Mutations in a minibinder against a Mesorhizobium aldo/keto reductase

Target, an aldo/keto reductase from an unclassified Mesorhizobium: MTAPDKREGIGLWHEVPNREVIYDYTYDEDSLERPGIDRFDILMVHDLDIFTHGSREAFQVKIAQFFDEGGYEAMVRLREHGVAQAIGSGQNDVECSQAVANRGDFDIFLVPGRYTLLEQEALDSFLPFCDARGIGVVIGGPYNSGILATGPIEGAYYNYAKAPPEILDRVRRIQAVCERHGVRLIGAAFHFPLLHPQIIPVIPGGGSVEQMRQNVAISQVSVPDALRSDLRAAGLLHQAAPTSRPN

Starting binder: MTREEERELIKTIFRSAGIDEEDVERFTDEYFEVKDLAEEEGVSYIIPFPKNPKDKKGGPWVTILFKKNN

Folding the sequences together gives this model.
Amino acid sequence: MTAPDKREGIGLWHEVPNREVIYDYTYDEDSLERPGIDRFDILMVHDLDIFTHGSREAFQVKIAQFFDEGGYEAMVRLREHGVAQAIGSGQNDVECSQAVANRGDFDIFLVPGRYTLLEQEALDSFLPFCDARGIGVVIGGPYNSGILATGPIEGAYYNYAKAPPEILDRVRRIQAVCERHGVRLIGAAFHFPLLHPQIIPVIPGGGSVEQMRQNVAISQVSVPDALRSDLRAAGLLHQAAPTSRPN
Amino acid sequence: MTREEERELIKTIFRSAGIDEEDVERFTDEYFEVKDLAEEEGVSYIIPFPKNPKDKKGGPWVTILFKKNN
């Protein structure tokens, strides 16, 4: 039982238009001062998923190629020799993440918008699976392609497309609860995933410096536990979703 | 591990992730440029990943996160 806590030391994620991705690394201010953790380097392979490859069959071919042609073994060797303290993978959906995790001993997974204030299906299987294996999860986009940042406006984006009417209605109902507590929807959306113990606390990357500054400001917003309790009472949160920080 | 040994492991990751052979050397060079800069600056990096799904040069990517020292 000597593996490092996978949630410690994971920092700020940035994404910029010109093929550069810049992280500024923080877990939270208290964790940065913990003894014995100076560096936590993570090596991740991305886009082994159905979305990227177009079909389940193509995905299975690519995952087999990665594992059969030495990619996984190479990642393990790099971790063993201290080039990285952890290895992981990024997928556009949790089904693919779980398939990859069944083929190798990974420490961390990165997924976009699959555990958010609007979508909590990950509580049924993927997050309990990660808990049992000690796997940390990074949520790359807590705003569901934008709808949780803009609110339920005409033309709002959800899952890379215009939001259907039932999604707009659900977000309106969530926003109404947030407004009763004096909290902006975007602030509730940012903080919700971070309550789950398997979620690694990172600030989402933005497409611009201004967007990044907004995300940092939002990270400092306080969201009362009663807001999330009211959401659950209204049938707007999964029964298993954490509504408060554990003590 | 030597830098040359590390380089061969990184190339294996790119090849097995389906990166075309014509791009493996360039992507491996980019990996080391990012890593060297991150170490010099004491910051964390993620290696670039595809922004356009139709761009074959953007297939599966290796991502690295480095903790900032201090």
């Amino acid at each position: 039982m000597t593996a490092p806590d996978k949630r410690e030391g994971i920092g700020l994620w940035h994404e910029v238009p010109n093929r550069e991705v810049i992280y500024d690394y923080t877990y939270d201010e208290d964790s940065l001062e913990r003894p014995g953790i100076d560096r936590f380097d993570i090596l991740m392979v991305h886009d082994l998923d159905i979305f990227t490859h177009g079909s389940r069959e193509a995905f299975q071919v690519k995952i087999a190629q990665f594992f059969d042609e030495g990619g996984y073994e190479a990642m393990v060797r790099l971790r063993e020799h201290g080039v990285a303290q952890a290895i992981g993978s990024g997928q556009n959906d949790v089904e693919c993440s779980q398939a990859v995790a069944n083929r190798g001993d990974f420490d961390i997974f990165l997924v976009p918008g699959r555990y958010t204030l609007l979508e909590q299906e990950a509580l049924d299987s993927f997050l309990p699976f990660c808990d049992a294996r000690g796997i940390g999860v990074v949520i790359g986009g807590p705003y569901n392609s934008g709808i949780l940042a803009t609110g339920p406006i005409e033309g709002a984006y959800y899952n890379y497309a215009k939001a259907p009417p039932e999604i707009l209605d659900r977000v309106r109902r969530i926003q109404a609860v947030c407004e009763r507590h004096g909290v902006r929807l975007i602030g509730a959306a940012f903080h919700f995933p971070l309550l789950h113990p398997q979620i690694i606390p990172v600030i989402p990357g933005g497409g611009s410096v201004e967007q990044m500054r907004q995300n940092v400001a939002i990270s400092q917003v306080s969201v009362p536990d009663a807001l999330r309790s009211d959401l659950r009472a209204a049938g707007l949160l999964h029964q298993a979703a954490p509504t408060s920080r554990p003590n | 591990m030597t830098r040359e040994e590390e380089r061969e492991l990184i190339k294996t990751i790119f090849r097995s992730a389906g990166i075309d052979e014509e791009d493996v050397e360039r992507f491996t060079d980019e990996y080391f440029e990012v890593k060297d800069l991150a170490e010099e600056e004491g910051v964390s990096y993620i290696i670039p990943f595809p922004k356009n799904p139709k761009d074959k040069k953007g297939g599966p990517w290796v991502t690295i996160l480095f903790k900032k020292n201090n």

All structures and binding outcomes described here were computed rather than measured.

1. The first design made L9E and K67G in the template, meaning the best design so far, here the starting binder. Leu9, in the binder's first helix, had rested against target Ala74, Arg77 and Leu78, and Lys67, in its second strand, against target Phe40. Predicted affinity after these mutations was reduced. The binder docked differently, with Glu9 forming a salt bridge to target Arg19 and Gly67 making only faint contact. A carboxylate probably suited the largely nonpolar patch poorly, though losing the lysine may also have mattered.

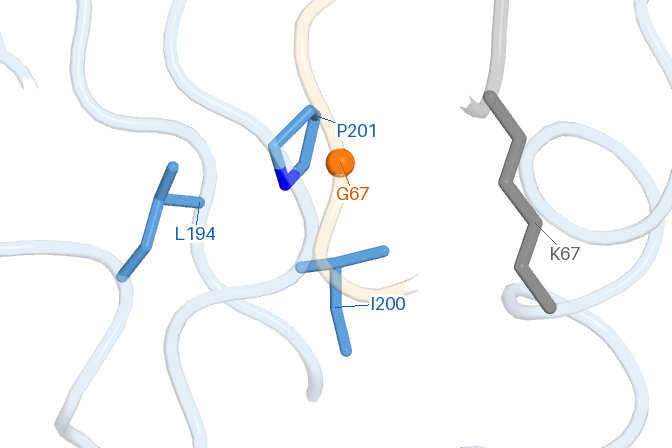
K67G near target Leu194, Ile200 and Pro201, with the old binder overlaid on the new pose, the old side chain gray, the new residue orange and target residues blue. The close-ups each come from a single predicted structure, whose polar contacts are dashed; a bond that most other predictions lack is treated as absent in the text.

2. This design combined M1D, S16L, P60A and L65F. Binder Met1 had touched target His81, Ser16 had hydrogen-bonded to the target backbone at Phe66 and Gly71, Pro60 had grazed the region around target His46, and Leu65 had contacted target Tyr23 and Ile42. As a variant of the template, it was predicted to be a far weaker binder. No reliable placement emerged. Leucine cannot make serine's side-chain hydrogen bond, which offered one possible explanation.

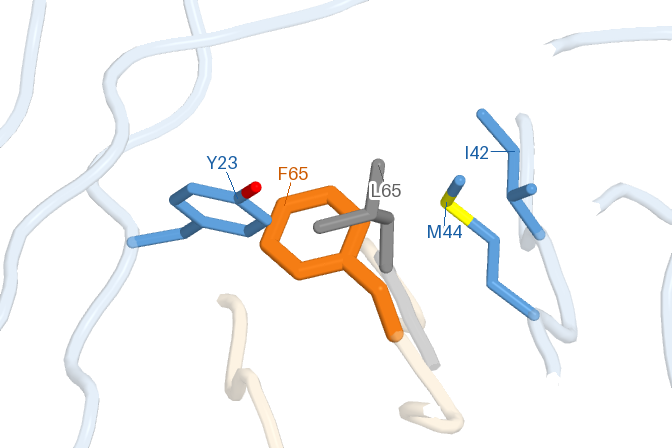
L65F, overlaid on the earlier pose, with target Tyr23, Ile42 and Met44.

3. Next came I13G and S44G. Binder Ile13 had nestled against target Gly71, Ala74 and Met75, while Ser44 had no lasting contact. Compared with the template, the pair produced looser predicted binding. In a different pose, Gly13 lost hold of the target and Gly44 only brushed target Asn18. Glycine at position 13 probably both removed hydrophobic packing and destabilized the helix.

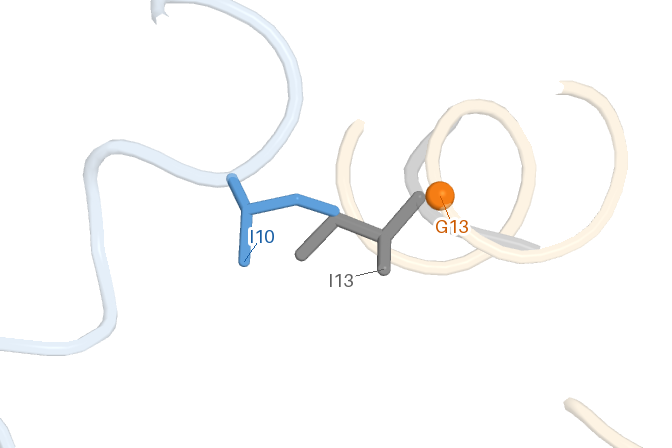
I13G and target Ile10, with the old binder overlaid on the new pose.

4. I10F and G18E changed two marginal contacts: binder Ile10 had skimmed target Leu78, and the loop residue Gly18 had skimmed target Lys62 and Gln65. With the template as the baseline, they sharply lowered predicted affinity. The complex could not be modelled with confidence, and such light contacts did not explain the loss. Perhaps the loop needed glycine's backbone freedom, or phenylalanine crowded its neighbours.

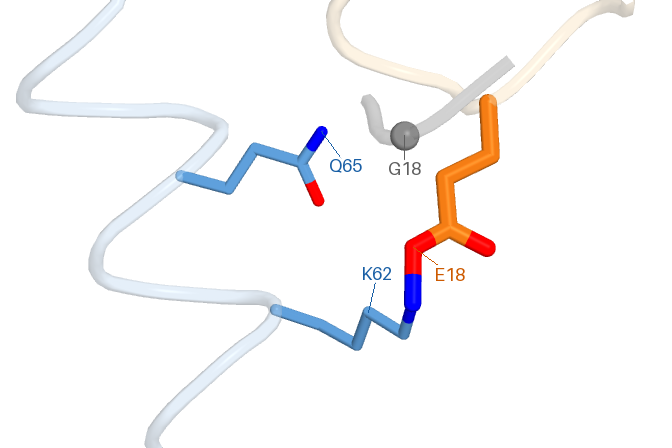
G18E beside target Lys62 and Gln65.

5. S16W and G18S replaced the binder serine that bonded to target Phe66 and Gly71 and the glycine near target Lys62. By prediction, they likely made the design a looser binder than the template. The pose moved, Trp16 spread across target Val45, Leu48, Lys62, Gln65 and Phe66, and both new residues hydrogen-bonded to Lys62. The broader contact apparently did not make up for losing serine's close fit, glycine's flexibility or both.

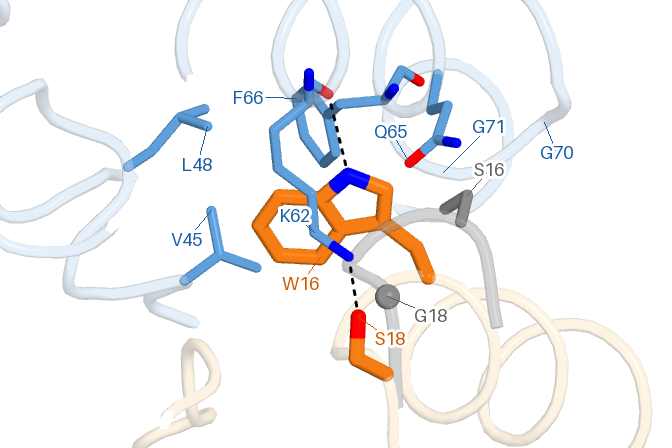
S16W and G18S among target residues including Val45, Leu48, Lys62, Gln65 and Phe66.

6. I13Y, S44V, F49H and V62W came together. Binder Ile13 had lain against target Gly71, Ala74 and Met75, Val62 had grazed target Leu43 and Met44, and Ser44 and Phe49 had no persistent contact. Predicted affinity after these mutations was greatly reduced. There was no dependable pose to inspect, but large aromatic rings at positions 13 and 62 may have overfilled the available space.

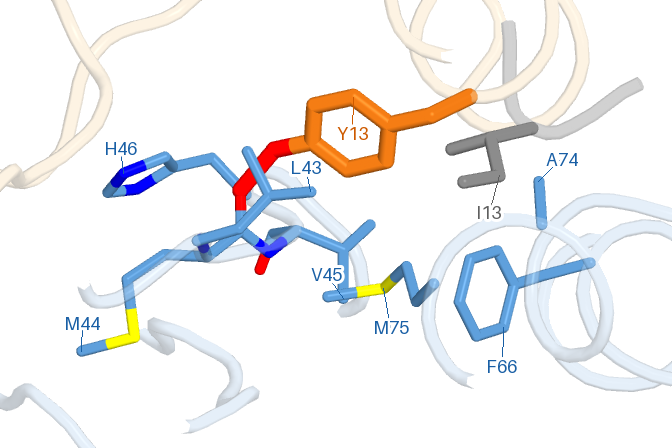
I13Y with target residues including Leu43, Phe66, Ala74 and Met75.

7. E6P and P50E altered binder Glu6, which had leaned on target Val83, and Pro50, which had lightly met target Asp47. This variant of the template was modelled as a weaker binder. In a shifted pose, Pro6 still met Val83, Glu50 found no regular partner, and binder Lys35 gained a salt bridge to target Asp41. Proline lacks the amide hydrogen used in helical bonding, so it may have disturbed the first helix.

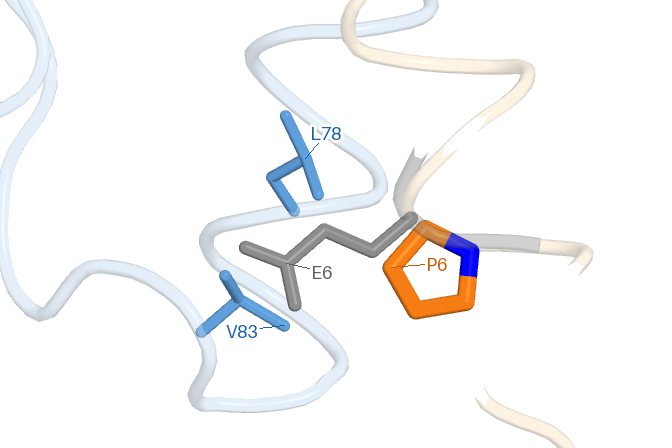
E6P near target Leu78 and Val83.

8. This design carried S16D, G18S, Y31Q and T63A. Binder Ser16 had bonded to the backbone of target Gly71, and Thr63 to target Met44 and His46, whereas Gly18 and Tyr31 made only glancing contacts. Compared with the template, the set produced much looser predicted binding. No trustworthy pose was found. Aspartate cannot ordinarily donate serine's hydrogen bond, and alanine lacks threonine's hydroxyl, so polar anchors may have been lost from both helix and strand.

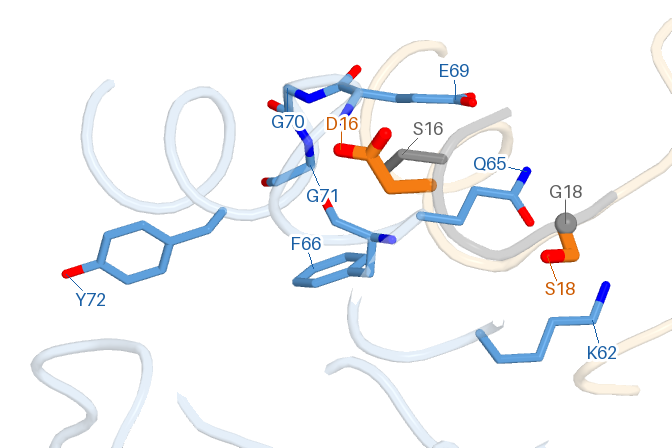
S16D and G18S, overlaid on the earlier pose, with target residues including Lys62, Phe66, Glu69 and Gly71.

9. E6I, I46L, P48W and P60E followed. Binder Glu6 had touched target Val83 and Ile46 target Val21, while the prolines made little or no contact. Against the template baseline, predicted affinity stayed about level, and the mutations were not kept. As the binder resettled, Ile6 met target Leu78 and Val83, Leu46 met target Ile42 and Met44, and Trp48 reached target Met44, His46, Gly90 and Leu110, while Glu60 stayed free. The contacts did not explain why this added packing brought no gain.

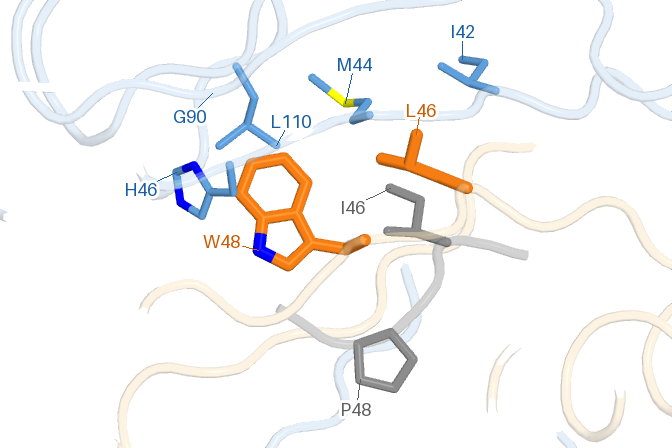
P48W and I46L with target Ile42, Met44, His46, Gly90 and Leu110, the old binder overlaid on the new pose.

10. I46L and L65F changed both binder strands. Ile46 had touched target Val21, while Leu65 had lain against target Tyr23 and Ile42 and shared a backbone hydrogen bond with the latter. By prediction, the pair likely made a tighter binder, and it became the template. The pose shifted, leaving Leu46 without a stable contact and Phe65 against Ile42 without the backbone bond. These contacts did not account for the gain, and neither mutation could be credited alone.

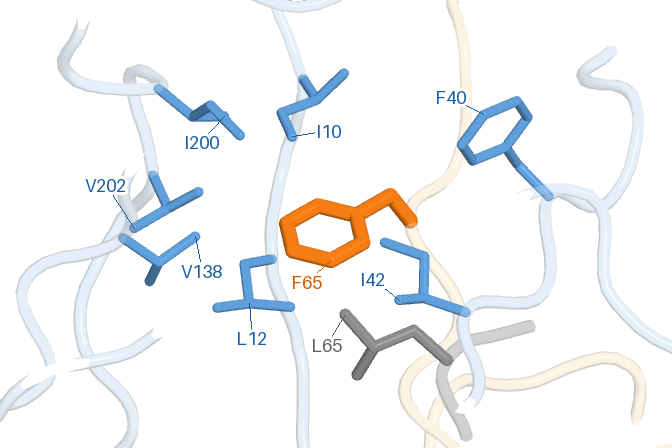
L65F with target residues including Phe40, Ile42 and Val202, the old binder overlaid on the new pose.

11. E6S and E39R replaced binder glutamates that had rested on target Val83 and target Arg39, respectively. Affinity after these mutations was predicted to fall. The pose moved, Ser6 scarcely reached the target, and the binder's new Arg39 lay close to the target's Arg39. Charge repulsion and thinner packing at position 6 plausibly outweighed gains elsewhere, including a salt bridge from binder Lys35 to target Asp41.

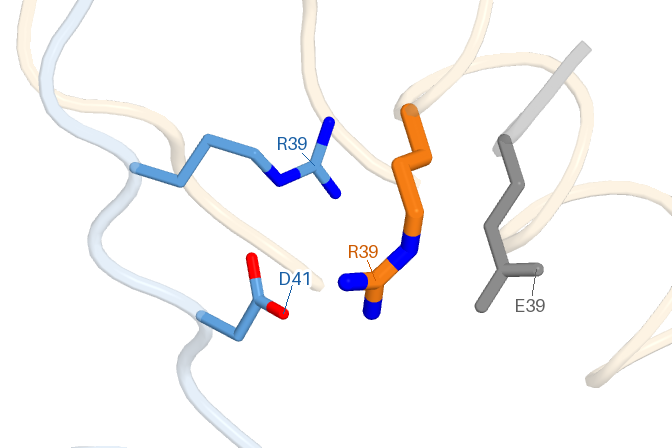
Binder mutation E39R beside target Arg39 and Asp41.

12. This design introduced V34T, L37K, L46I and W61L. Of the binder residues replaced, only Trp61 had a consistent contact, against target His46. As a variant of the template, it was a stronger predicted binder, and all four mutations were carried forward. Leu61 merely brushed target Leu43, Met44 and His46, and the other three still had no regular partner. The contacts left the gain unexplained, although the more polar Thr34 and Lys37 may have suited the binder's own second helix.

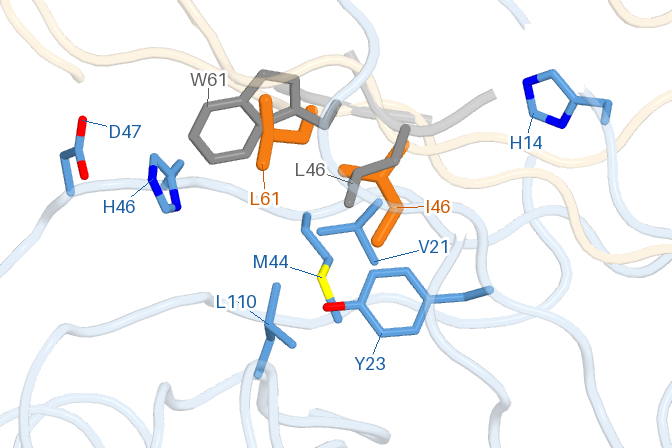
W61L and L46I with target residues including Val21, Tyr23, Met44 and His46.

13. K57D and F65L changed binder Lys57, a loop residue with no lasting contact, and Phe65, which now rested on target Ile42 and Val202. Compared with the template, they produced tighter predicted binding and were both kept. In the adjusted pose, Leu65 regained its backbone bond to Ile42 and binder Lys67 gained one to target Asp41, while Asp57 remained free. Binder Ser16 traded its bond with target Phe66 for one to the backbone of target Glu69. Better strand pairing may have helped, but design 10 had improved while making the opposite change at position 65, so leucine was not clearly superior.

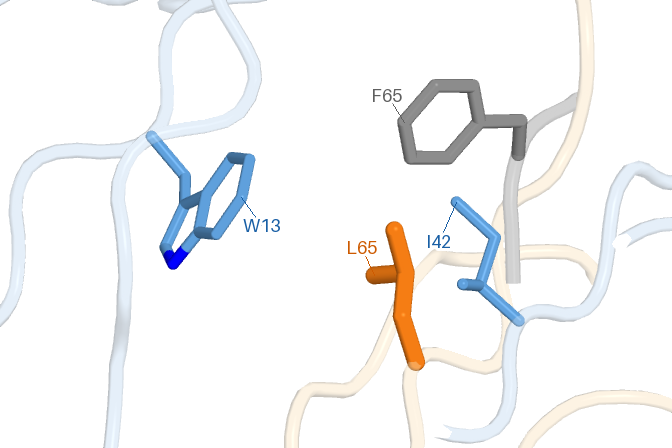
F65L with target Trp13 and Ile42, the old binder overlaid on the new pose.

14. R26K, K37L, D57K and L61S were tried together. Binder Leu61 had by now paired its backbone with target His46, while the other three residues had no sustained contact. With the template as the baseline, the set greatly lowered predicted affinity. The binder shifted, Ser61 lost the backbone bond, and Lys57 just reached target Asp47. Serine may have supported the end of the strand less well, although undoing K37L's and D57K's earlier counterparts could also have contributed.

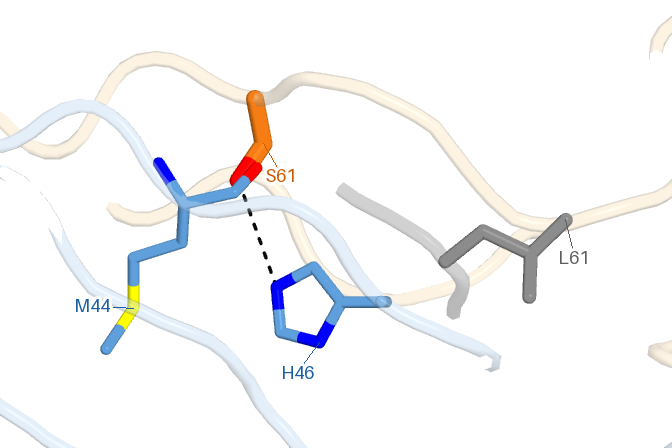
L61S with target Met44 and His46, the old binder overlaid on the new pose.

15. I64V and N69K changed the binder's second strand and tail. Ile64 had pressed against target Leu43, and Asn69 had hydrogen-bonded to the backbone of target Ile37 and Asp38 while touching target Arg39. The prediction was that they likely made a looser binder than the template. In a shifted pose, Val64 lost its contact, Lys69 only rested on Asp38, and binder Lys67 lost its bond to target Asp41. Both the shorter hydrophobic side chain and the missing tail bonds were plausible causes.

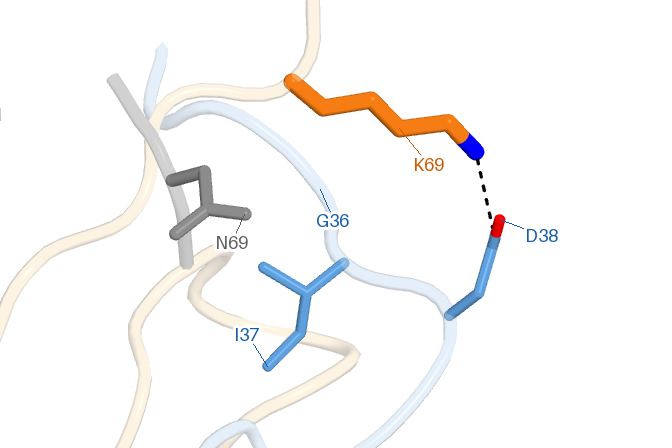
N69K with target Gly36, Ile37 and Asp38, the old binder overlaid on the new pose.

16. This design combined L9K, A38K, L61I and T63S. Binder Leu9 had covered target Ala74, Arg77 and Leu78, Ala38 had grazed target Arg39, and Leu61 and Thr63 had both bonded to target His46. Computed affinity after the mutations was much reduced. The pose moved, with Lys9 close to the positive Arg77 and Lys38 unengaged. Ile61 and Ser63 kept their backbone bonds, but Ser63 lost threonine's hydrogen bond and packing with His46. Repulsion and the lost side-chain contacts may both have contributed.

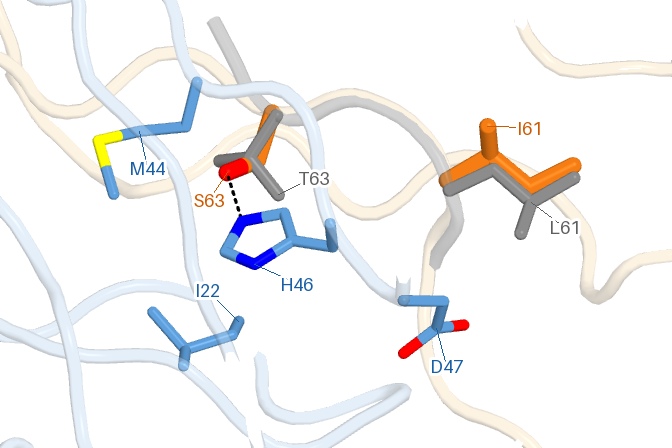
T63S and L61I with target Ile22, Met44, His46 and Asp47.

17. G59P and N69K replaced binder Gly59, which had skimmed target Asp47, and Asn69, which had held the target loop from Ile37 to Arg39. As a variant of the template, this was a weaker predicted binder. Neither new residue kept a contact in the shifted pose, binder Thr63 no longer rested on target His46, and binder Lys67 lost its bond to target Asp41. A second decline with N69K suggested that asparagine mattered, though the mutation was never tested alone.

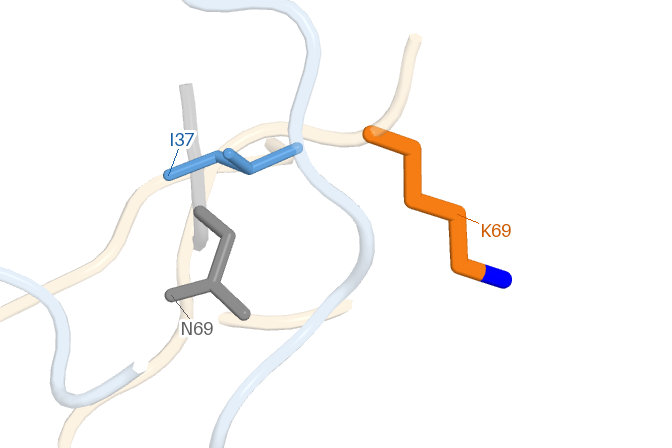
N69K and target Ile37, with the old binder overlaid on the new pose.

The best binder overall by prediction was design 13: MTREEERELIKTIFRSAGIDEEDVERFTDEYFETKDKAEEEGVSYIIPFPKNPKDKDGGPLVTILFKKNN

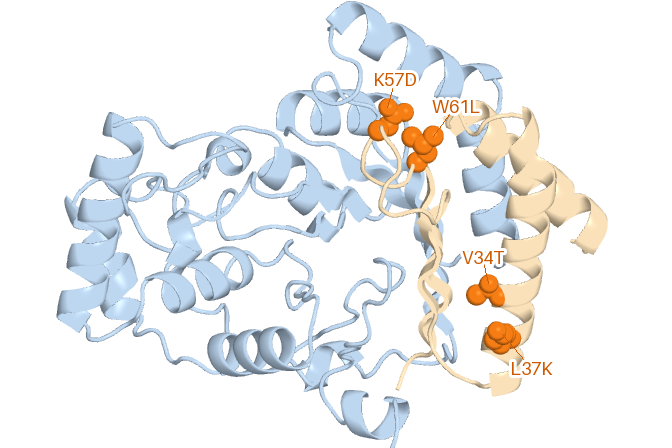
The whole final complex, with the target pale blue, the binder pale orange and side chains that differ from the start as orange spheres.

This design was predicted to bind far better than the start. Positions 46 and 65 had returned to their original residues, leaving V34T, L37K, K57D and W61L. Only Leu61 among these steadily contacted the target, so much of the gain may have been indirect. Mutations always came in groups, which left the preferences at single positions as inferences.

The predictions favored a binder that held this target with a helix and a strand. In the helix, they favored aliphatic Leu9 and Ile13 against the target's Ala74, Met75 and Leu78, and a small hydrogen-bond donor, Ser16, against the target backbone at Glu69 and Gly71. Along the strand, they favored backbone pairing of binder positions 61, 63, 65 and 67 with target His46, Met44, Ile42 and Phe40. The preferred side chains there were leucine at 61, threonine at 63, isoleucine at 64 and a hydrophobic residue at 65, followed by Lys67 for a salt bridge to target Asp24 and Asn69 for bonds to the target loop.

The predictions disfavored designs with either charge at binder position 9, proline or glycine within the first helix, bulky replacements at 13 or 16, or a substitute for Gly18. They also went against designs that placed positive side chains beside target Arg39 or Arg77.